# Side-chain swaps in an antibody Fv designed against a BrnT family toxin

The target was a BrnT family toxin from the Terrabacteria group.

Target sequence: MRVDELIWDDWNEEHIAKHGVSPEEVEDACQTKPVRARLVRDDTYALLGVTNGGRHLAVFLARRGKNIYYVVTARDMDVRERKSFGRR

Starting Fv, numbered sequentially along each chain: VH: EVQLVESGAEVKKPGASVKVSCKASGYTSDYSFMHWVRQAPGQRLEWMGWIIPADGRTKYSQKFQDRVTITRDTSASTAYMELSSLRSEDTAIYYCAREGGVADDDFDDDGDVYVWYWGQGTLVTVSS VL: QSALTQPASVSGSPGQSITISCTGTSSAGGKIKFVSWFQQHPGKAPKLMLYDNSKRASGVSSRFSGSKSGNTASLTISGLQAEDEADYYCSSLLNPFIWVFGGGTKLTVL

In silico complex, binder last:
Amino acid sequence: MRVDELIWDDWNEEHIAKHGVSPEEVEDACQTKPVRARLVRDDTYALLGVTNGGRHLAVFLARRGKNIYYVVTARDMDVRERKSFGRR
Amino acid sequence: EVQLVESGAEVKKPGASVKVSCKASGYTSDYSFMHWVRQAPGQRLEWMGWIIPADGRTKYSQKFQDRVTITRDTSASTAYMELSSLRSEDTAIYYCAREGGVADDDFDDDGDVYVWYWGQGTLVTVSS
Amino acid sequence: QSALTQPASVSGSPGQSITISCTGTSSAGGKIKFVSWFQQHPGKAPKLMLYDNSKRASGVSSRFSGSKSGNTASLTISGLQAEDEADYYCSSLLNPFIWVFGGGTKLTVL
């Protein structure tokens, strides 16, 4: 999965701040390999990524164009997501 | 397979309000966008607005923003569209639609899979 | 007033190719980036055929193709079949949050 642009607004920045997550951390996690997509439900997936500082994030994206996504929310990975991300 | 099932047809008088429901079934996410789109008889599709079920955030078309309210019930996987101050020109089929991406098995593709699922439509007739 | 302009109708014979245009108007800023196409048969909900100007939705025949040049997108149907007779709508985002549909094009297969 390739991310060329993340779309930010005041709402989604304030929303992820409730999880202690900054836009800079989300940008970092989406651009720093390894990055994995995981099927959340039949109609959505999360991007799982790790910041340069080692923070493991789950980032939920809505497609707005080719490789262009709106950040719906972002939070730390839960236990299942960290285990899944660590597997090859 | 996501399926969207809307509430039944409605007949309303001018000045009344209508509330149409849209229940999603299958393995659906709260992070996908739920849209409302209407179509008057023989006319074009009109986008009315969307909601993100996870947080309840909405955006509305400028045409409808003063009369439409889109809500959801997170426990029932159901979205609602309420249109107030009905006029005869509001006679239309009202669709809910779900905009999402569906992950494939291959994460190295040049893009995600883009999907739209549509409800069957709800006819709302406004007449005196 | 639609920000996306389509011809009201087009027609073709079985086996021919036809093209439906979708042009952004200057009043909408004139800057459409990514166009989607929906097919609608009478009495049915719309179906996504194409997105990102040219990418086919899952399960859509390769007879459907799309392109965009400047502010005009095109849907081309090759090998026209009777089942292709329907209304076709382009749609786009005016910005990341606001959707618009074109006025629709009735395709008749003669």

All structures and changes in binding described here were predicted by computation, and none was measured.

Variant 1. VL L93I replaced a CDR-L3 leucine that lay against target R64. The variant was expected to be a weaker binder, so the starting design remained the template. Isoleucine still met R64, but VH R57 lost its salt bridge to target D9. Branching nearer the backbone may have shifted the fit.

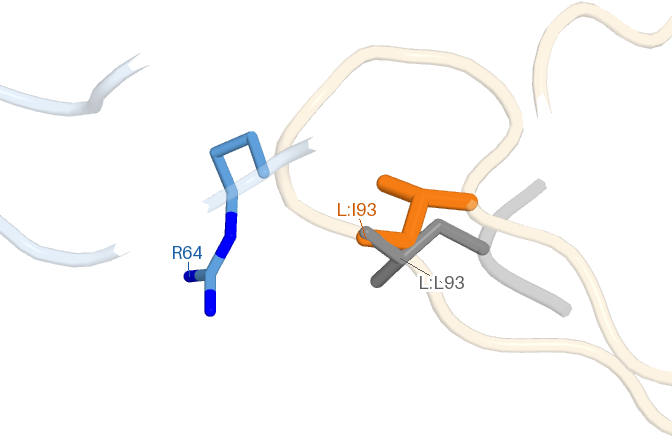
VL L93I beside target R64, with the old side chain in gray, the new one in orange and target residues in blue. In every panel, a dashed line is a polar contact in that particular model; the text counts only contacts that most of the models share.

Variant 2. VL L93S put a small polar residue in place of the same leucine against target R64. By the model, binding became far less likely. No reliable complex emerged, but serine probably offered too little nonpolar surface to support the arginine's long side chain.

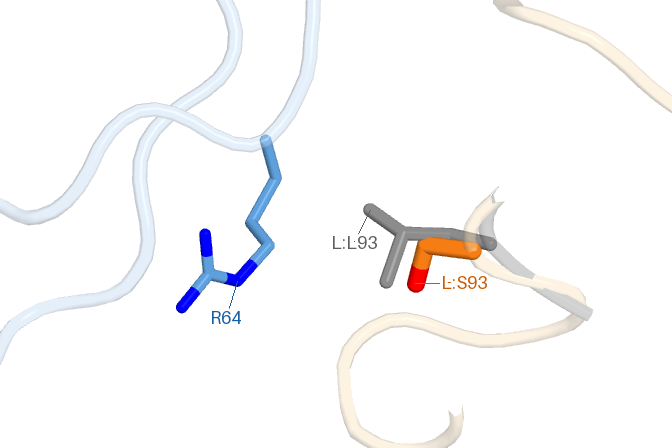
VL L93S beside target R64.

Variant 3. VH S32L replaced a CDR-H1 serine that hydrogen-bonded to target T44 and the D43 backbone. Expected binding was essentially unchanged, and the swap was not kept. Leucine rested against both residues, perhaps offsetting the loss of the serine's bonds and those from VH S29 and VH G101 to D43.

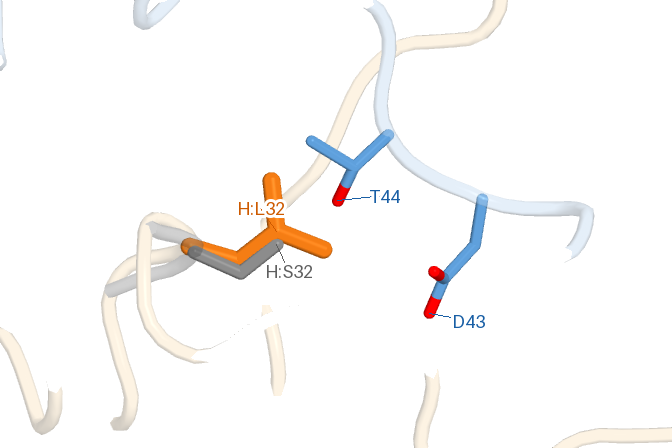
VH S32L with target D43 and T44.

Variant 4. VH D55N neutralized a CDR-H2 aspartate lying against target W11. This design was expected to be a stronger binder and became the template. Asparagine kept the contact, and an uncharged amide was probably easier to bury beside the indole ring than a carboxylate.

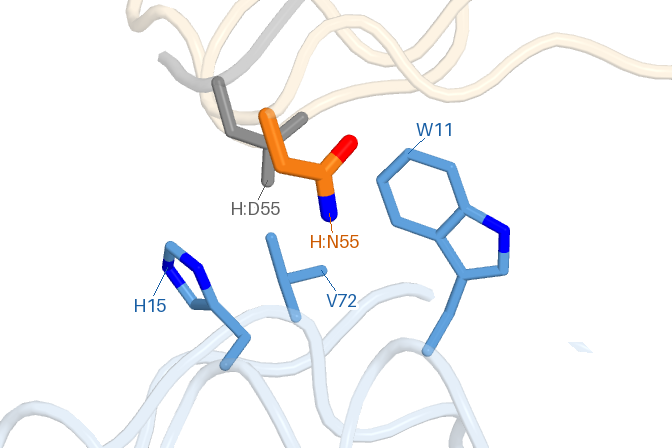
VH D55N with target W11, H15 and V72.

Variant 5. VH F107Q exchanged a CDR-H3 phenylalanine that contacted target A37. The model found the variant more likely to bind, and the swap was carried forward. Glutamine only grazed target M1, while hydrogen bonds appeared from VH N55 to the target V72 backbone and from the VL P96 backbone to target R64. The benefit may therefore have been indirect.

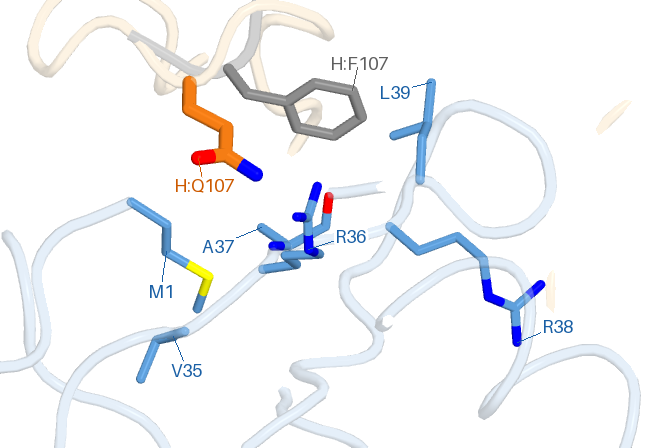
VH F107Q with target M1 and V35 through L39.

Variant 6. VH S29G, VH G101I and VL I32Y were combined. The CDR-H1 serine had contacted target R41 and hydrogen-bonded to D43, the CDR-H3 glycine had skimmed target D42 through T44, and the CDR-L1 isoleucine had no consistent partner. A stronger binder was expected, and all three swaps entered the template. VH G29 made little contact, but VH I101 nestled against target L39, Y45 and R63 and formed a backbone hydrogen bond with D43. VL Y32 hydrogen-bonded to target E5 and covered I7. The larger side chains plausibly filled unused space, although no swap could be credited individually.

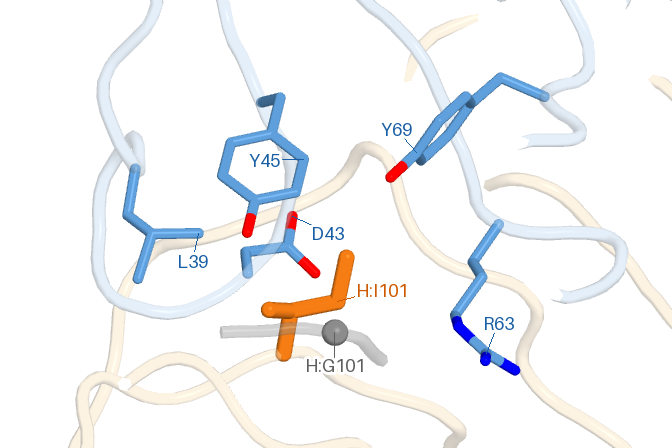
VH G101I with target L39, D43, Y45, R63 and Y69.

Variant 7. VH G29S, VH N55D and VL L93M altered residues that had, respectively, brushed target R41 and D43, engaged W11 and the V72 backbone, and supported R64. The combination was much less likely to bind, by the model. Serine scarcely reached D43 and methionine retained R64, while aspartate lost the V72 hydrogen bond. VH S32 also lost its bond to the target D43 backbone. These losses may have contributed, but the swaps' shares were unresolved.

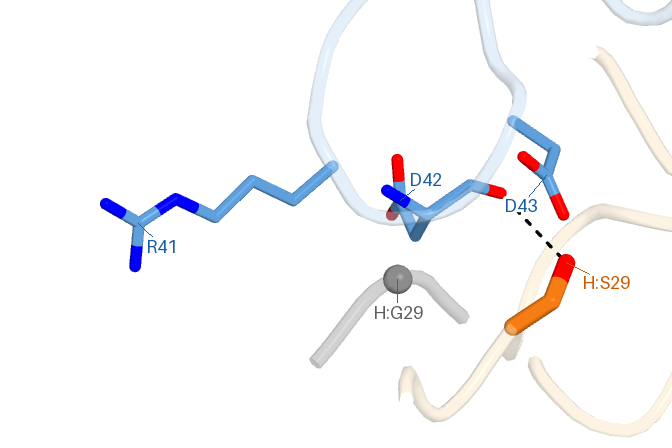
VH G29S with target R41, D42 and D43.

Variant 8. VH S32K, VH Y114D and VL F34Y replaced a serine hydrogen-bonded to target D43, a CDR-H3 tyrosine against target R63 and a CDR-L1 phenylalanine over target G65 and K66. The result was expected to be a far weaker binder. Lysine kept only part of the serine's bonding, and the new tyrosine preserved the phenylalanine's contacts. Aspartate formed a salt bridge with R63, but VH I101 came away from target L39 and R63. The added charge pair apparently could not offset the poorer fit.

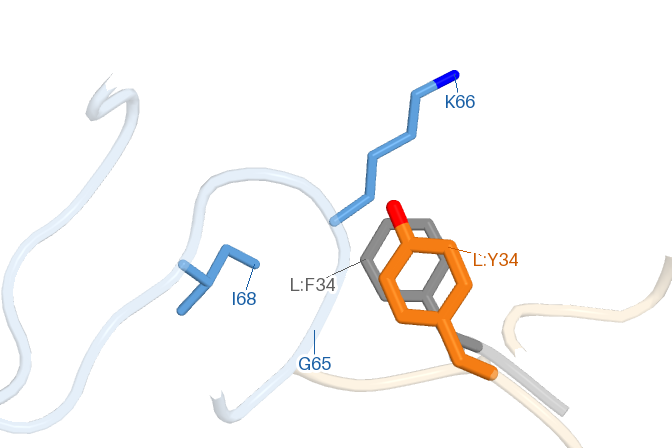
VL F34Y with target G65, K66 and I68.

Variant 9. VL F97L removed a CDR-L3 ring that touched target I7, D9 and Y70. The model rated binding about equally likely, and the template stood. Leucine reached only Y70, suggesting that the ring's other contacts added little.

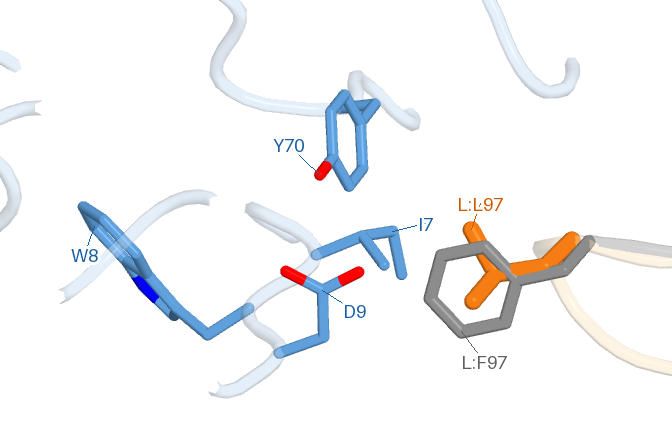
VL F97L with target I7, W8, D9 and Y70.

Variant 10. VH I101S, VH A103V and VL D52Q came together. The isoleucine had covered target L39, Y45 and R63, the CDR-H3 alanine had grazed L39, and the CDR-L2 aspartate had paired with R63 and touched target K66. Much weaker binding was expected. Valine gained firmer contact with L39, but serine made only glancing contacts and glutamine had no lasting partner. Losing both nonpolar cover and a salt bridge around R63 was the likely cost.

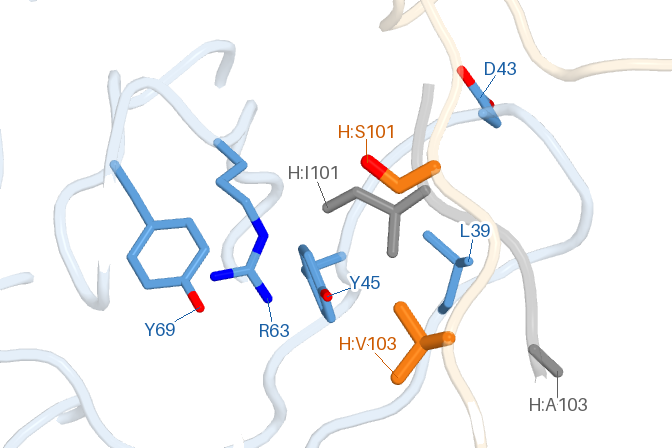
VH I101S and VH A103V with target L39, D43, Y45, R63 and Y69.

Variant 11. VH N55D, now alone, replaced the asparagine that met target W11 and hydrogen-bonded to the V72 backbone. By the model, this variant was less likely to bind. Aspartate stayed against W11 but lost the bond, and VH Y31 and VH F33 lost contact with target F60 and A62, respectively. Together with variant 4, this suggested a preference for the neutral amide, which can donate a hydrogen bond where a carboxylate cannot.

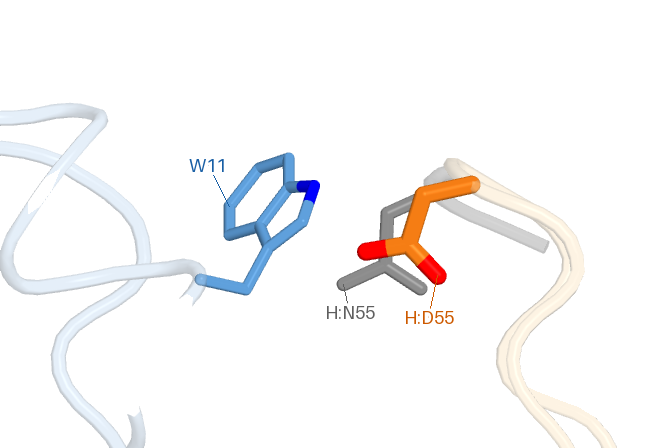
VH N55D beside target W11, with the old binder superimposed on the new pose.

Variant 12. VL P96F replaced a CDR-L3 proline that touched target I7 and bonded through its backbone to target R64. The variant was expected to bind about as well as the template and was not adopted. Phenylalanine preserved both interactions and also reached target I68. The contacts did not explain why this brought no gain.

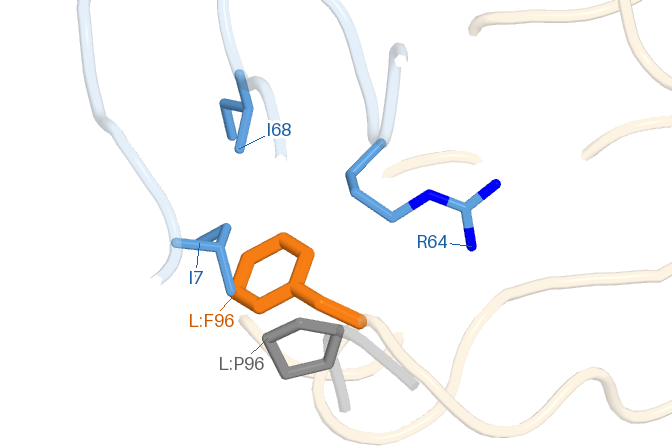
VL P96F with target I7, R64 and I68.

Variant 13. VH G100S added a side chain to a CDR-H3 glycine in faint contact with target D43. A weaker binder was expected. Serine hydrogen-bonded to D43 and the target D42 backbone, while VH S32 lost its bond to the D43 backbone. The new hydroxyl may have competed with the existing network, or the loop may have needed glycine's flexibility.

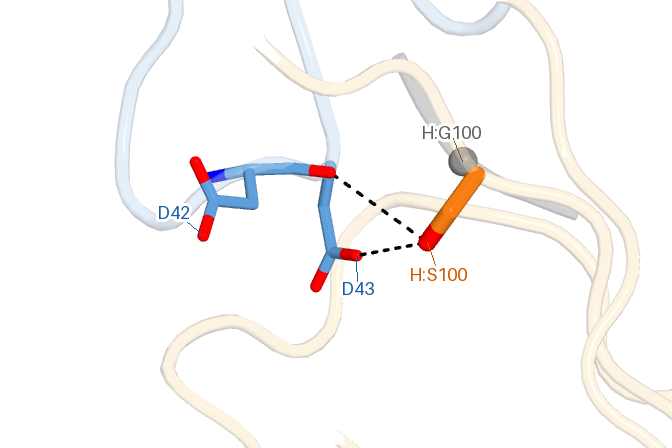
VH G100S with target D42 and D43.

Variant 14. VH F33V, VH R57L and VH Y114E spanned the heavy-chain CDRs. The phenylalanine had contacted target A62, R64 and Y70, the arginine had paired with target D9 and leaned on W11, and the tyrosine had flanked target R63. The model made binding far less likely. Valine only brushed A62 and R64, leucine met W11 and Y70 without the D9 salt bridge, and glutamate paired with R63. That new pair probably could not repay the loss of the rings and the D9 bridge.

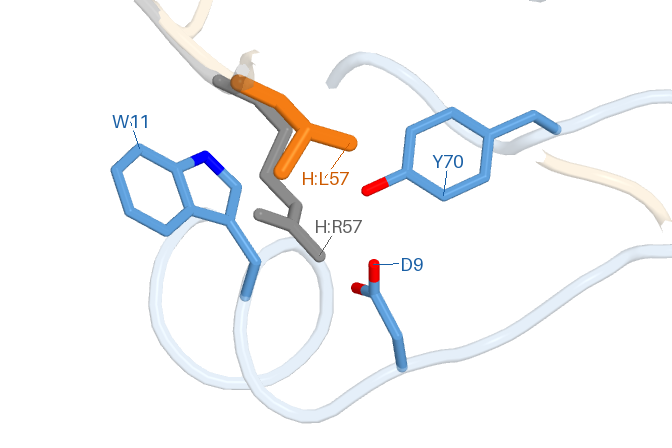
VH R57L with target D9, W11 and Y70.

Variant 15. VH S32T, VH R57W and VH R98H changed the serine bonded to target D43, the CDR-H2 arginine paired with target D9 and the CDR-H3 arginine paired with D43. This was expected to be a much weaker binder. The Fv could not be placed with confidence, so its new contacts were unknown. Removing the positive partners of both aspartates was a plausible cause.

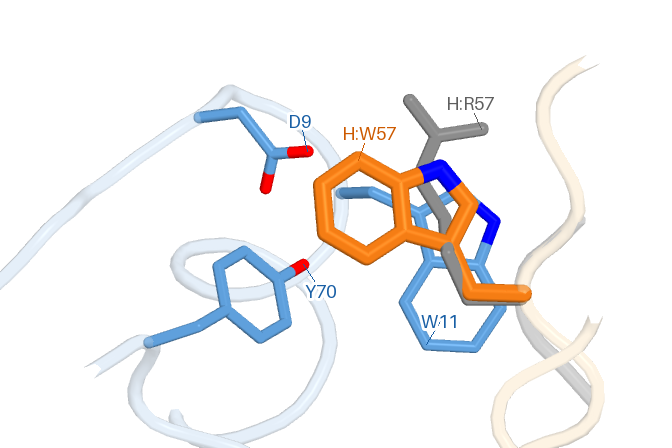
VH R57W with target D9, W11 and Y70, the variant superimposed on the template's pose.

Variant 16. VL F34P removed the ring lying over target G65 and K66. The modelled likelihood of binding hardly moved, and the template was retained. Proline made no persistent target contact, which suggested that this ring was dispensable.

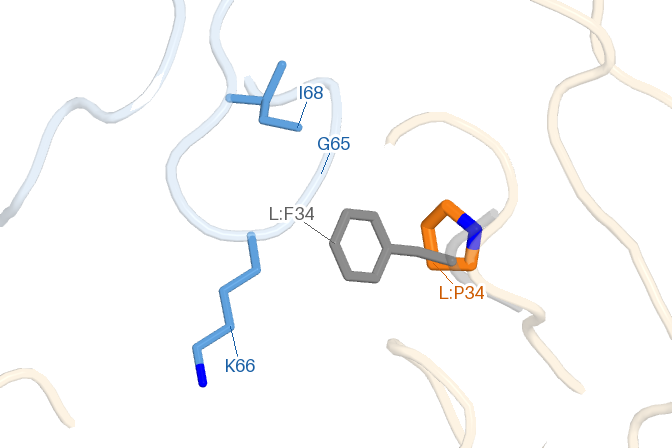
VL F34P with target G65, K66 and I68.

Variant 17. VH G29N, VH F33D and VL D52Q replaced the glycine near target R41 and D43, the ring against target A62, R64 and Y70, and the aspartate paired with target R63. Binding was far less likely, by the model. No dependable structure resulted, but placing a charge in an aromatic site while removing a salt bridge may have been responsible.

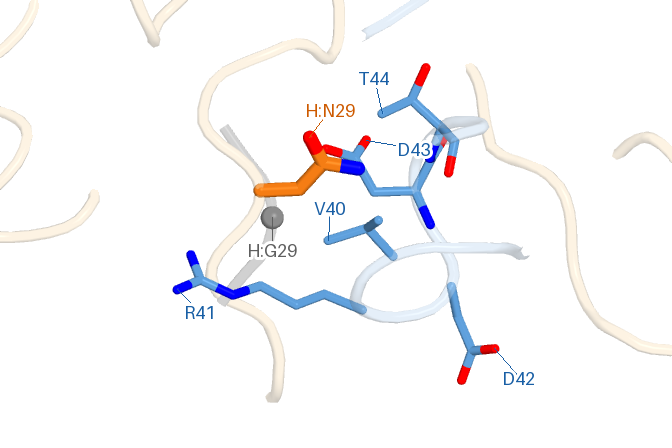
VH G29N with target V40 through T44, the variant superimposed on the template's pose.

The best design overall was variant 6, which carried VH S29G, VH D55N, VH G101I, VH F107Q and VL I32Y. It was expected to be a far stronger binder than the starting Fv, and its interface was predicted with confidence.

Final sequence: VH: EVQLVESGAEVKKPGASVKVSCKASGYTGDYSFMHWVRQAPGQRLEWMGWIIPANGRTKYSQKFQDRVTITRDTSASTAYMELSSLRSEDTAIYYCAREGIVADDDQDDDGDVYVWYWGQGTLVTVSS VL: QSALTQPASVSGSPGQSITISCTGTSSAGGKYKFVSWFQQHPGKAPKLMLYDNSKRASGVSSRFSGSKSGNTASLTISGLQAEDEADYYCSSLLNPFIWVFGGGTKLTVL

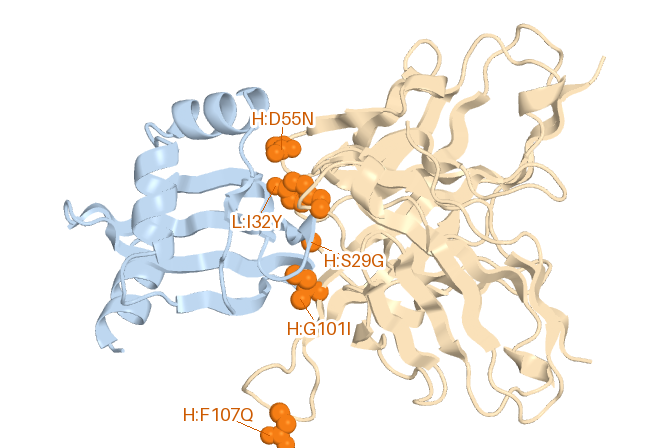
The final complex, with the target in pale blue, the binder in pale orange and side chains that differ from the start as orange spheres.

For this target, the predictions most directly favored a neutral amide at VH 55 beside target W11 and V72, leucine at VL 93 against target R64, glycine at VH 100, and glutamine over phenylalanine at VH 107. Combined swaps suggested a branched nonpolar residue at VH 101 over target L39, Y45 and R63, and tyrosine at VL 32 by target E5 and I7. They also supported keeping the rings of VH F33 and VH Y114, and the salt bridges from VH R57, VH R98 and VL D52 to target D9, D43 and R63, respectively. VH 32, VL 34, VL 96 and VL 97 each tolerated a single swap without gain. The predictions argued against aspartate at VH 55, isoleucine or serine at VL 93, and new polar contacts at target D43 or R63 made at the expense of existing hydrogen bonds or nonpolar cover.